Engineer: A phenylalanine on one of the target's loops sits among aromatic and methionine side chains from our minibinder. The target is a rubrerythrin diiron-binding domain-containing protein from Actinomycetota.

Target sequence: MTKTPTFIPLLNSVSRAETAAGAAFTAWAQTTTDKRLAKTLRLVAMRESEHGIAFAKRMLELNSEVYDDGLDFTAELTKVVASKRSDLSKMKALGFNKSNPTPDIFDAFFRDKSIDPTTGALLGRYICEERDTGRLLRTEHDRLHAAEKKRKARGNR

Starting binder: QENFSSSKEDAYKAFKGLYYFGLYEGMSKESVAKMILEYAKRQKDPFLEKLAEKALELVKKGEDFDPEDLAKEVFG

Modelled complex:
């Protein structure tokens, strides 16, 4: 009988958070009037939703199942996306205006020798896609910020 | 290791994963520590509870820590 892996709470939390994030980004893609941002948000929403499924699948493979752990890692994301703020304000509130990369706090998990190769491969792909999503959203923030700055410099256009 | 509520090592790894994921998601250190403490109580996991309690104590004092040092302090 295989022992329950110590990283199950993490996989569960990622699955639940990514599923909720996928829904939030889907809603944002549907409400924004900026066509380029909408396209980027559709990709991000698809990634987040796929991550939710991929981690749920991995839990089943490990003889576990996604459960309601009472943890809500996406409360701020959901609140900001649902607000009446402009796209630029939403992006600033979620930290996409910052030039510093999100710290790679998952590096310690790649050193955990109890993580099997299949779970490790999933975590690696997740991290890479998360970094690219961050890059894409920061690019959109910078574009929207520059457009706003240019509009204000020209006066009321 | 017969107890699903976990050994000290299992609790440390669970705390580390949840703590870092919460920070990655943009939560404050205090919010993450509080959330893990409530989780530990619902799961009836006394080792995870001890880790989360100490983490919250240190965060409220403005003190920094990393999860490995925290576990060494709590479990000796």
């Amino acid at each position: 009988m295989t022992k329950t892996p110590t990283f199950i709470p993490l996989l569960n939390s990622v699955s639940r958070a990514e599923t909720a994030a996928g829904a939030a980004f889907t809603a944002w893609a549907q409400t924004t009037t900026d066509k380029r941002l909408a396209k980027t948000l559709r990709l991000v929403a698809m990634r987040e939703s796929e991550h939710g499924i991929a981690f749920a699948k991995r839990m089943l493979e490990l003889n576990s199942e996604v459960y309601d752990d009472g943890l809500d890692f996406t409360a701020e994301l959901t609140k900001v996306v649902a607000s009446k703020r402009s796209d630029l304000s939403k992006m600033k509130a979620l930290g996409f205006n910052k030039s510093n990369p999100t710290p790679d706090i998952f590096d310690a998990f790649f050193r955990d020798k109890s993580i099997d190769p299949t779970t490790g491969a999933l975590l690696g792909r997740y991290i890479c896609e998360e970094r690219d999503t961050g890059r894409l959203l920061r690019t959109e923030h910078d574009r929207l910020h520059a457009a706003e700055k240019k509009r204000k410099a020209r006066g009321n256009r | 290791q017969e107890n699903f509520s976990s050994s000290k090592e299992d609790a440390y790894k669970a705390f580390k994963g949840l703590y870092y994921f919460g920070l990655y998601e943009g939560m404050s250190k205090e919010s993450v520590a509080k959330m893990i403490l409530e989780y530990a109580k619902r799961q009836k996991d006394p080792f995870l509870e001890k880790l989360a309690e100490k983490a919250l104590e240190l965060v409220k004092k403005g003190e920094d820590f990393d999860p490995e040092d925290l576990a060494k302090e709590v479990f000796g």

Analyst: That residue is the target's Phe73, and the binder meets it and the nearby helices mainly through its own first two helices. Every structure and binding effect here is computed, and none is measured.

Engineer: The first round makes Y24K and E25D in the binder. Tyr24 lies against the target's Thr102, Ile105 and Phe106 and hydrogen-bonds to Glu130. Glu25 touches Phe73, near the like-charged Glu18 and Glu130.

Analyst: The pair is predicted to destabilize the complex, and no reliable pose emerges. Lysine may be a poor substitute for a ring on that hydrophobic patch, while aspartate keeps the negative charge. Their effects can't be separated.

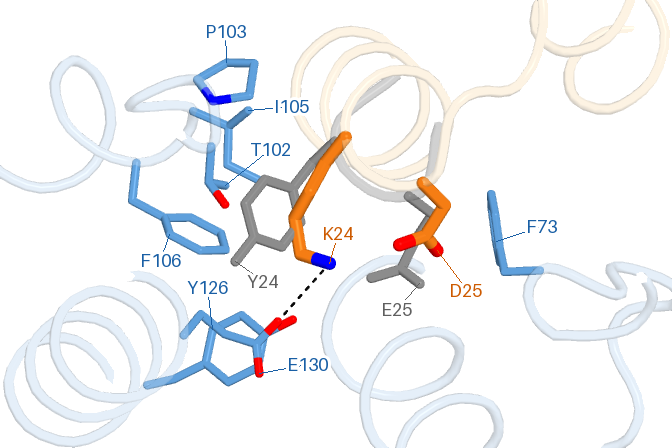
Y24K and E25D near the target's Phe73, Ile105, Phe106 and Glu130, with old side chains gray, new ones orange and target residues blue. Dashes in these pictures mark polar contacts in a single prediction; only those that persist from model to model count as bonds in the text.

Engineer: What about Y39E? Tyr39, in the second helix, hydrogen-bonds to the target's Tyr67 and rests on Asp69 and Leu71.

Analyst: It is a poorer predicted binder, with uncertain placement. Glutamate probably sacrifices the ring's packing and brings a negative charge up to Asp69.

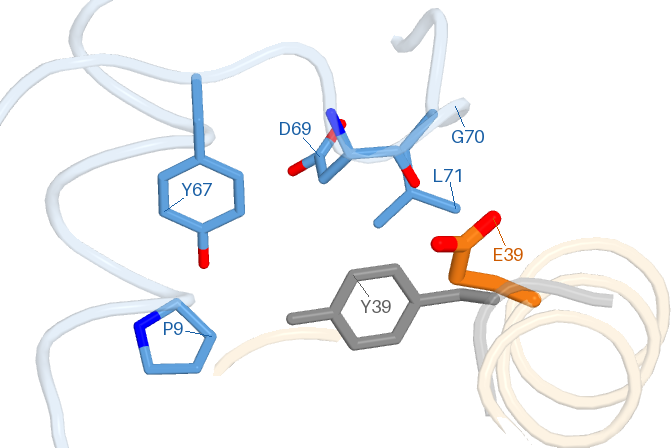
Y39E beside the target's Tyr67, Asp69 and Leu71.

Engineer: D10N and L18A are in the first helix. Asp10 touches the target's Thr6, and Leu18 contacts Pro9 and Leu71.

Analyst: The modelled interaction gets weaker, and the pose is unresolved. Alanine could leave a hydrophobic gap, though the asparagine may contribute too.

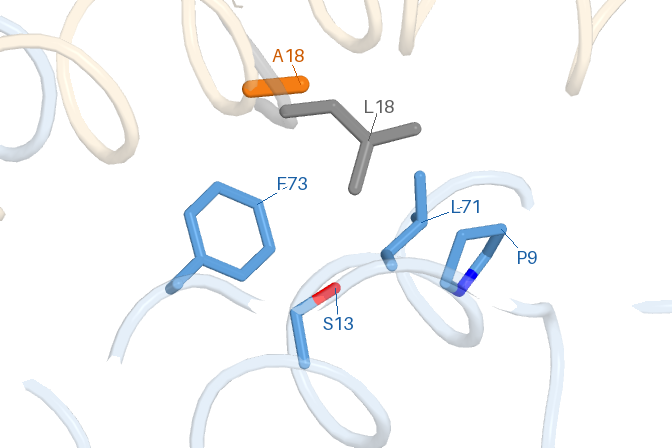
L18A near the target's Pro9 and Leu71.

Engineer: And K13I with F21Y? Lys13 touches the target's Thr6 and forms a salt bridge with Asp112. Phe21 nestles among the target's Leu10, Ser13, Val14, Ala17 and Phe73.

Analyst: That scores below the running best, still the starting design, with no dependable pose. Either the lost charge pair or a hydroxyl in a mostly nonpolar pocket could be responsible.

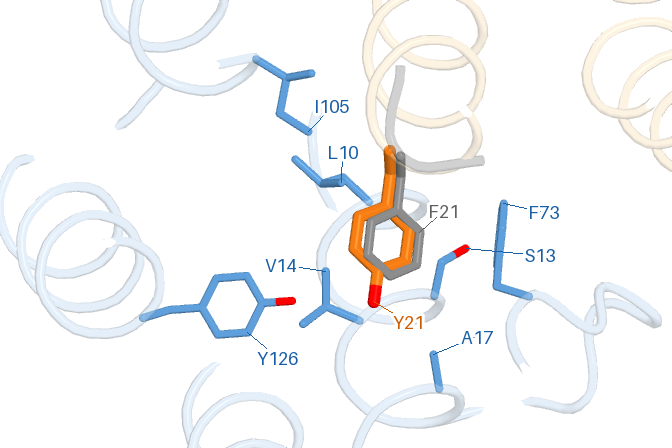
F21Y among the target's Leu10, Ser13, Val14, Ala17 and Phe73.

Engineer: Next come L18M and M35K. Leu18 meets the target's Pro9 and Leu71, while Met35, in the second helix, covers Leu71 and Phe73.

Analyst: The variant is predicted to bind far more weakly and has no clear docking position. A charge against those greasy loop residues is a plausible cause, but methionine may also fit less well than leucine.

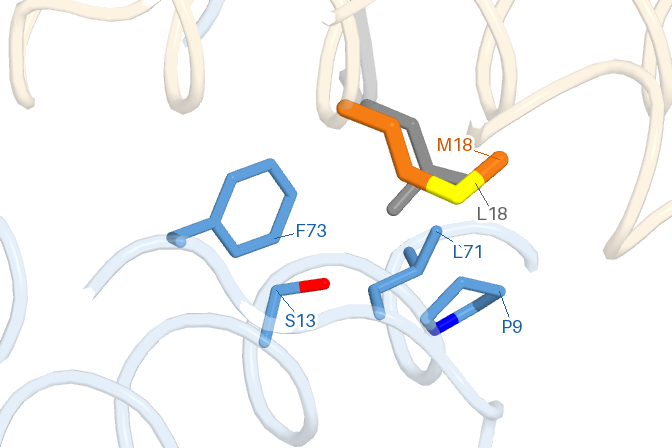
L18M near the target's Pro9 and Leu71.

Engineer: How do Y20N and F21I fare? Tyr20 leans on the target's Ile105, and Phe21 fills the pocket by Val14 and Phe73.

Analyst: They make a poorer predicted binder whose pose is in doubt. Removing two rings at once probably costs contact surface.

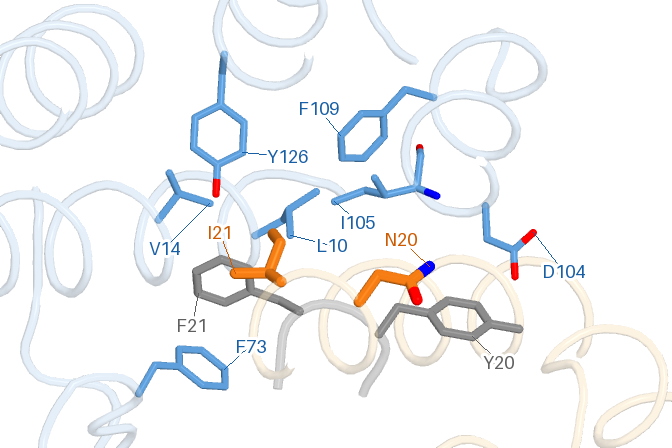
F21I and Y20N near the target's Val14, Phe73 and Ile105.

Engineer: Now K13H and K16Y. Lys13 has its contacts with the target's Thr6 and Asp112, and Lys16 only grazes Ala108 and Phe109.

Analyst: The modelled interaction gets stronger, so both are carried forward. His13 touches Thr6 and Asp112 without the salt bridge, and Tyr16 lies against Ala108 and Arg111. The added packing may help, as may removing positive charge near Arg111.

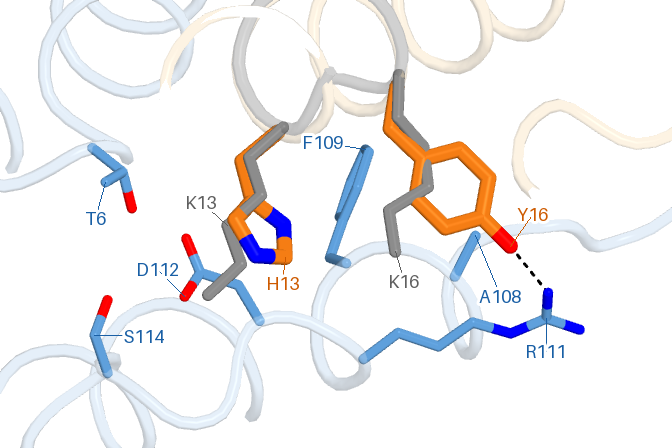
K13H and K16Y near the target's Thr6, Ala108, Arg111 and Asp112.

Engineer: Then S6Q with H13K? Ser6 just brushes the target's Lys3, and His13 sits against Thr6 and Asp112.

Analyst: This scores about level with the running best and isn't kept. Gln6 finds no lasting contact, while Lys13 regains the salt bridge to Asp112. That bridge apparently offers little advantage, unless the glutamine masks it.

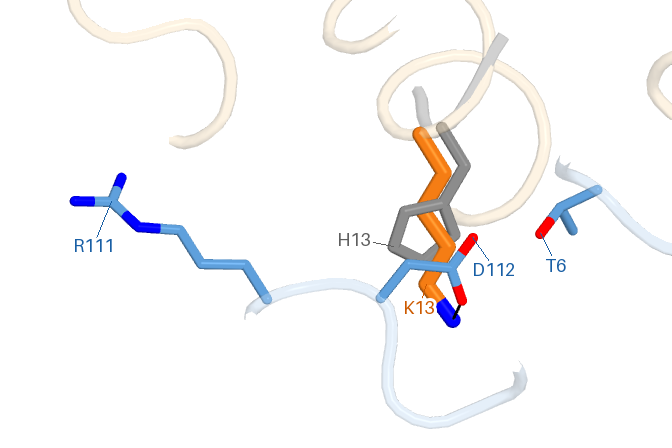
H13K beside the target's Thr6 and Asp112.

Engineer: Take Y20A and Y39L. Tyr20 now rests on the target's Ala108, and Tyr39 still contacts Tyr67, Asp69 and Leu71.

Analyst: Together they are predicted to destabilize the complex greatly, leaving no trustworthy pose. Both rings and the hydrogen bond to Tyr67 go, so the cost may be shared.

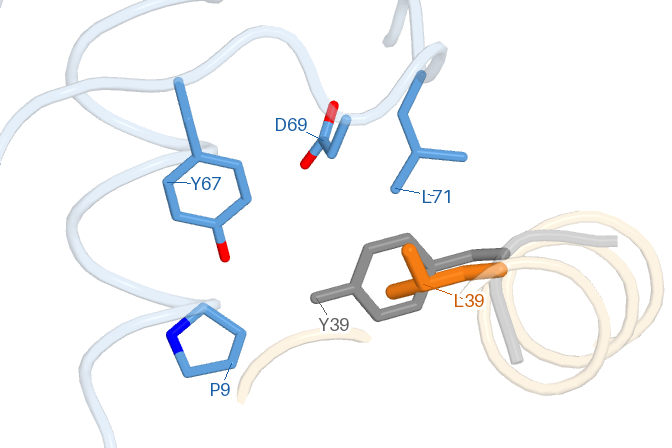
Y39L near the target's Tyr67, Asp69 and Leu71.

Engineer: What does G22A do? Gly22, in the first helix, makes only glancing contact with the target's Phe73.

Analyst: It is predicted to bind more weakly, with an unsettled pose. Alanine usually suits a helix, so perhaps there is no room for even a methyl group here.

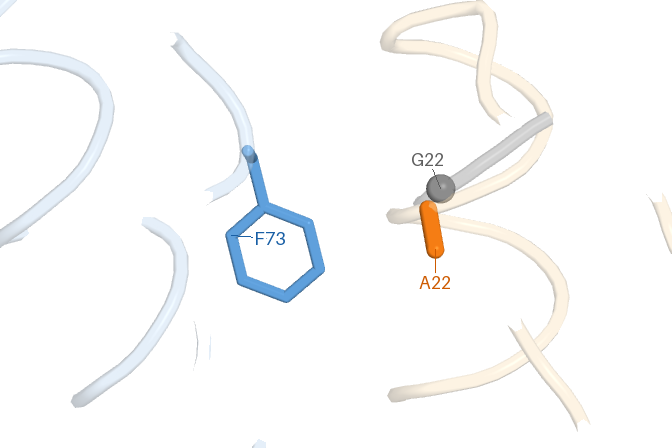
G22A beside the target's Phe73.

Engineer: And R42A? Arg42, in the second helix, hydrogen-bonds to the backbone of the target's Asp69 and lies on Gly70.

Analyst: The modelled interaction gets much weaker, and the binder can't be placed reliably. Alanine lacks both the reach and the side-chain hydrogen-bond donors, which suggests arginine anchors this acidic loop.

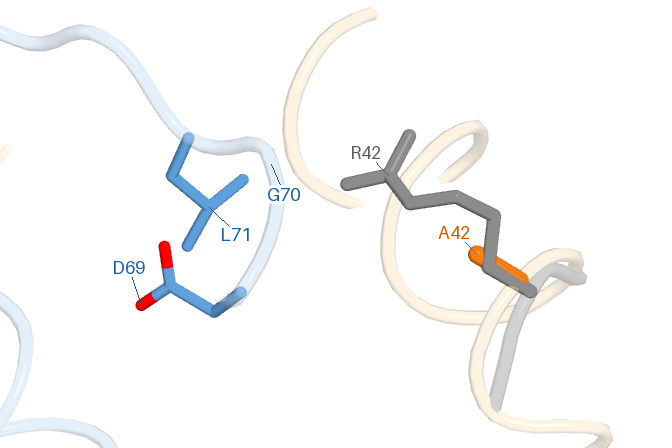
R42A laid onto the earlier design's pose, near the target's Asp69, Gly70 and Leu71.

Engineer: This round tries F21Y alone, where Phe21 contacts the target's Leu10, Ser13, Val14, Ala17 and Phe73.

Analyst: It scores below the running best. Tyr21 keeps the same neighbours, so the contacts don't explain the drop. Burying the hydroxyl may be costly.

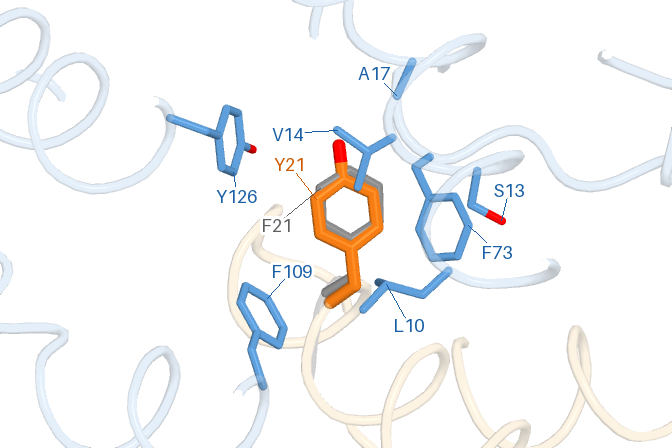
F21Y among the target's Leu10, Ser13, Val14, Ala17 and Phe73.

Engineer: What about D10L with A33V? Asp10 now forms a salt bridge with the target's Lys3 and touches Thr6. Ala33, in the second helix, has no consistent target contact.

Analyst: This is a far better predicted binder and becomes the running best. Leu10 loses the bridge but stays on Thr6, Val33 has no steady contact either, and the binder's Ala14 gains one with the target's Pro9. Leucine may seat the helix more snugly, or valine may help the binder's fold; neither is tested alone.

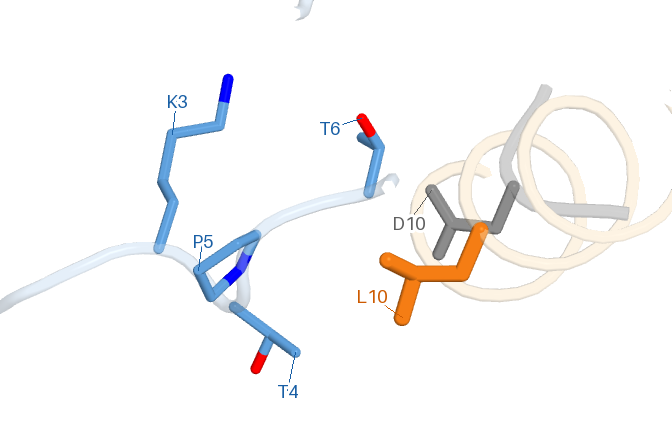
D10L near the target's Lys3 and Thr6.

Engineer: How does Y39E behave in this background, where Tyr39 rests on the target's Asp69 and Leu71?

Analyst: It is predicted to bind far more weakly, with no convincing pose. Tyr39 has no hydrogen bond to Tyr67 here, so lost packing or repulsion from Asp69 seems the likelier cause.

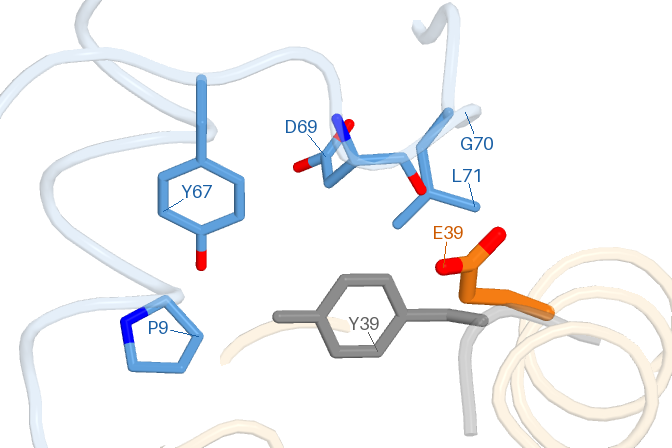
Y39E near the target's Asp69, Gly70 and Leu71.

Engineer: Next is Y16V. Tyr16 touches the target's Ala108 and Asp112 and hydrogen-bonds to the Ala108 backbone.

Analyst: The substitution is predicted to stabilize the complex and is kept. Val16 touches only Ala108. The binder's His13 trades a hydrogen bond to Asp112 for packing, Phe21 replaces Tyr20 against the target's Phe109, and the binder's Asp66 forms a salt bridge with Arg111. The smaller side chain may let its neighbours settle better.

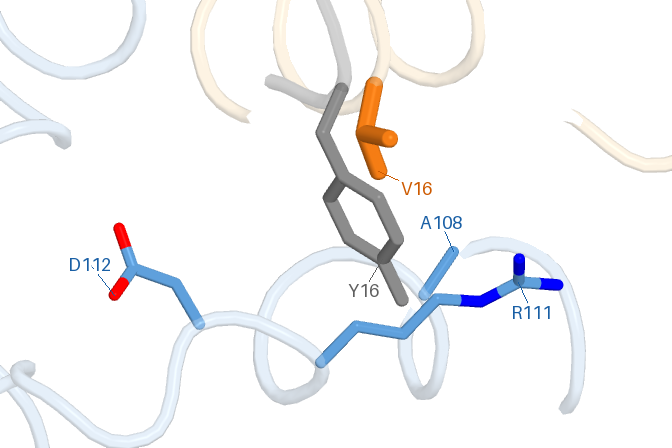
Y16V near the target's Ala108, Arg111 and Asp112.

Engineer: With Val16 in place, what does Y39E do? Tyr39 still lies on the target's Asp69 and Leu71.

Analyst: The modelled interaction gets far weaker, and the pose is again uncertain. Gains elsewhere don't seem to offset a carboxylate at this loop.

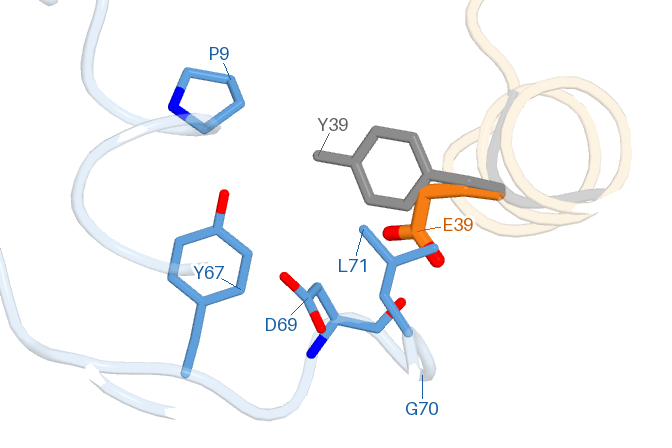
Y39E laid onto the earlier design's pose, beside the target's Asp69 and Leu71.

Engineer: And S31K together with Y39E? Ser31, in the second helix, has no stable target contact, while Tyr39 has Asp69 and Leu71.

Analyst: That scores far below the running best, without a credible pose. Y39E alone does likewise, so the lysine offers no evident rescue.

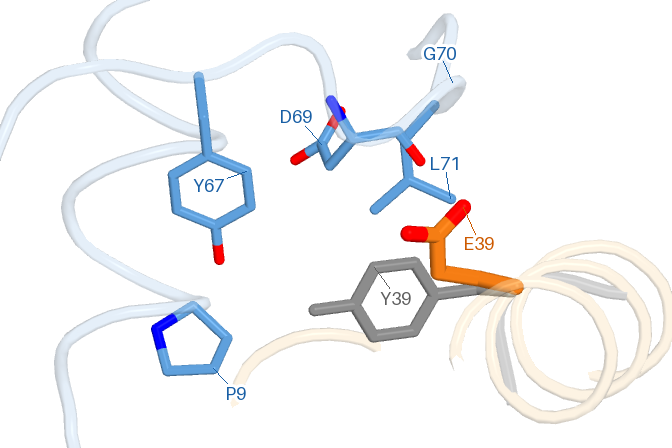
Y39E laid onto the earlier design's pose, near the target's Tyr67, Asp69 and Leu71.

Engineer: Which design comes out best overall?

Analyst: The one carrying D10L, K13H, A33V and valine in place of Lys16. It is a far better predicted binder than the start, and its interface is modelled with confidence.

Final binder: QENFSSSKELAYHAFVGLYYFGLYEGMSKESVVKMILEYAKRQKDPFLEKLAEKALELVKKGEDFDPEDLAKEVFG

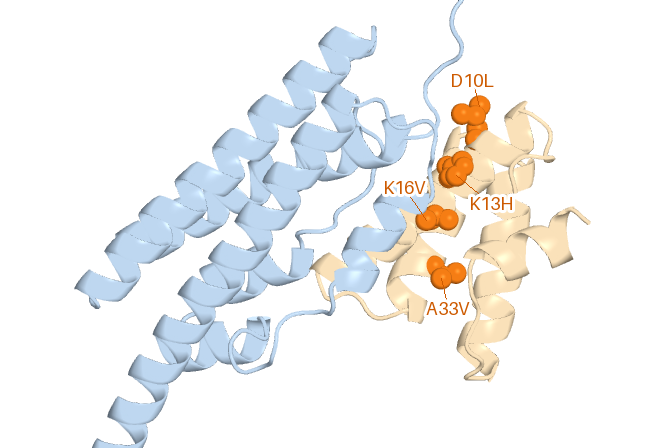
The whole final complex, with the target pale blue, the binder pale orange and side chains that differ from the start as orange spheres.

Engineer: So what does this target want from a binder?

Analyst: The predictions favor a hydrophobic centre: the binder's Phe21 in the pocket by the target's Val14 and Phe73, little bulk at binder position 22, and Tyr39 and Arg42 along the target's Asp69 to Leu71 loop. At the edge, they prefer valine to tyrosine at binder position 16, and leucine at 10 paired with valine at 33. Histidine and lysine both appear acceptable at 13.

The binder's Leu18, Tyr20, Tyr24 and Met35 also look worth keeping as nonpolar or aromatic contacts, though they are only changed in pairs. The predictions argue against a hydroxyl at binder position 21, alanine at 22 or 42, and glutamate at 39.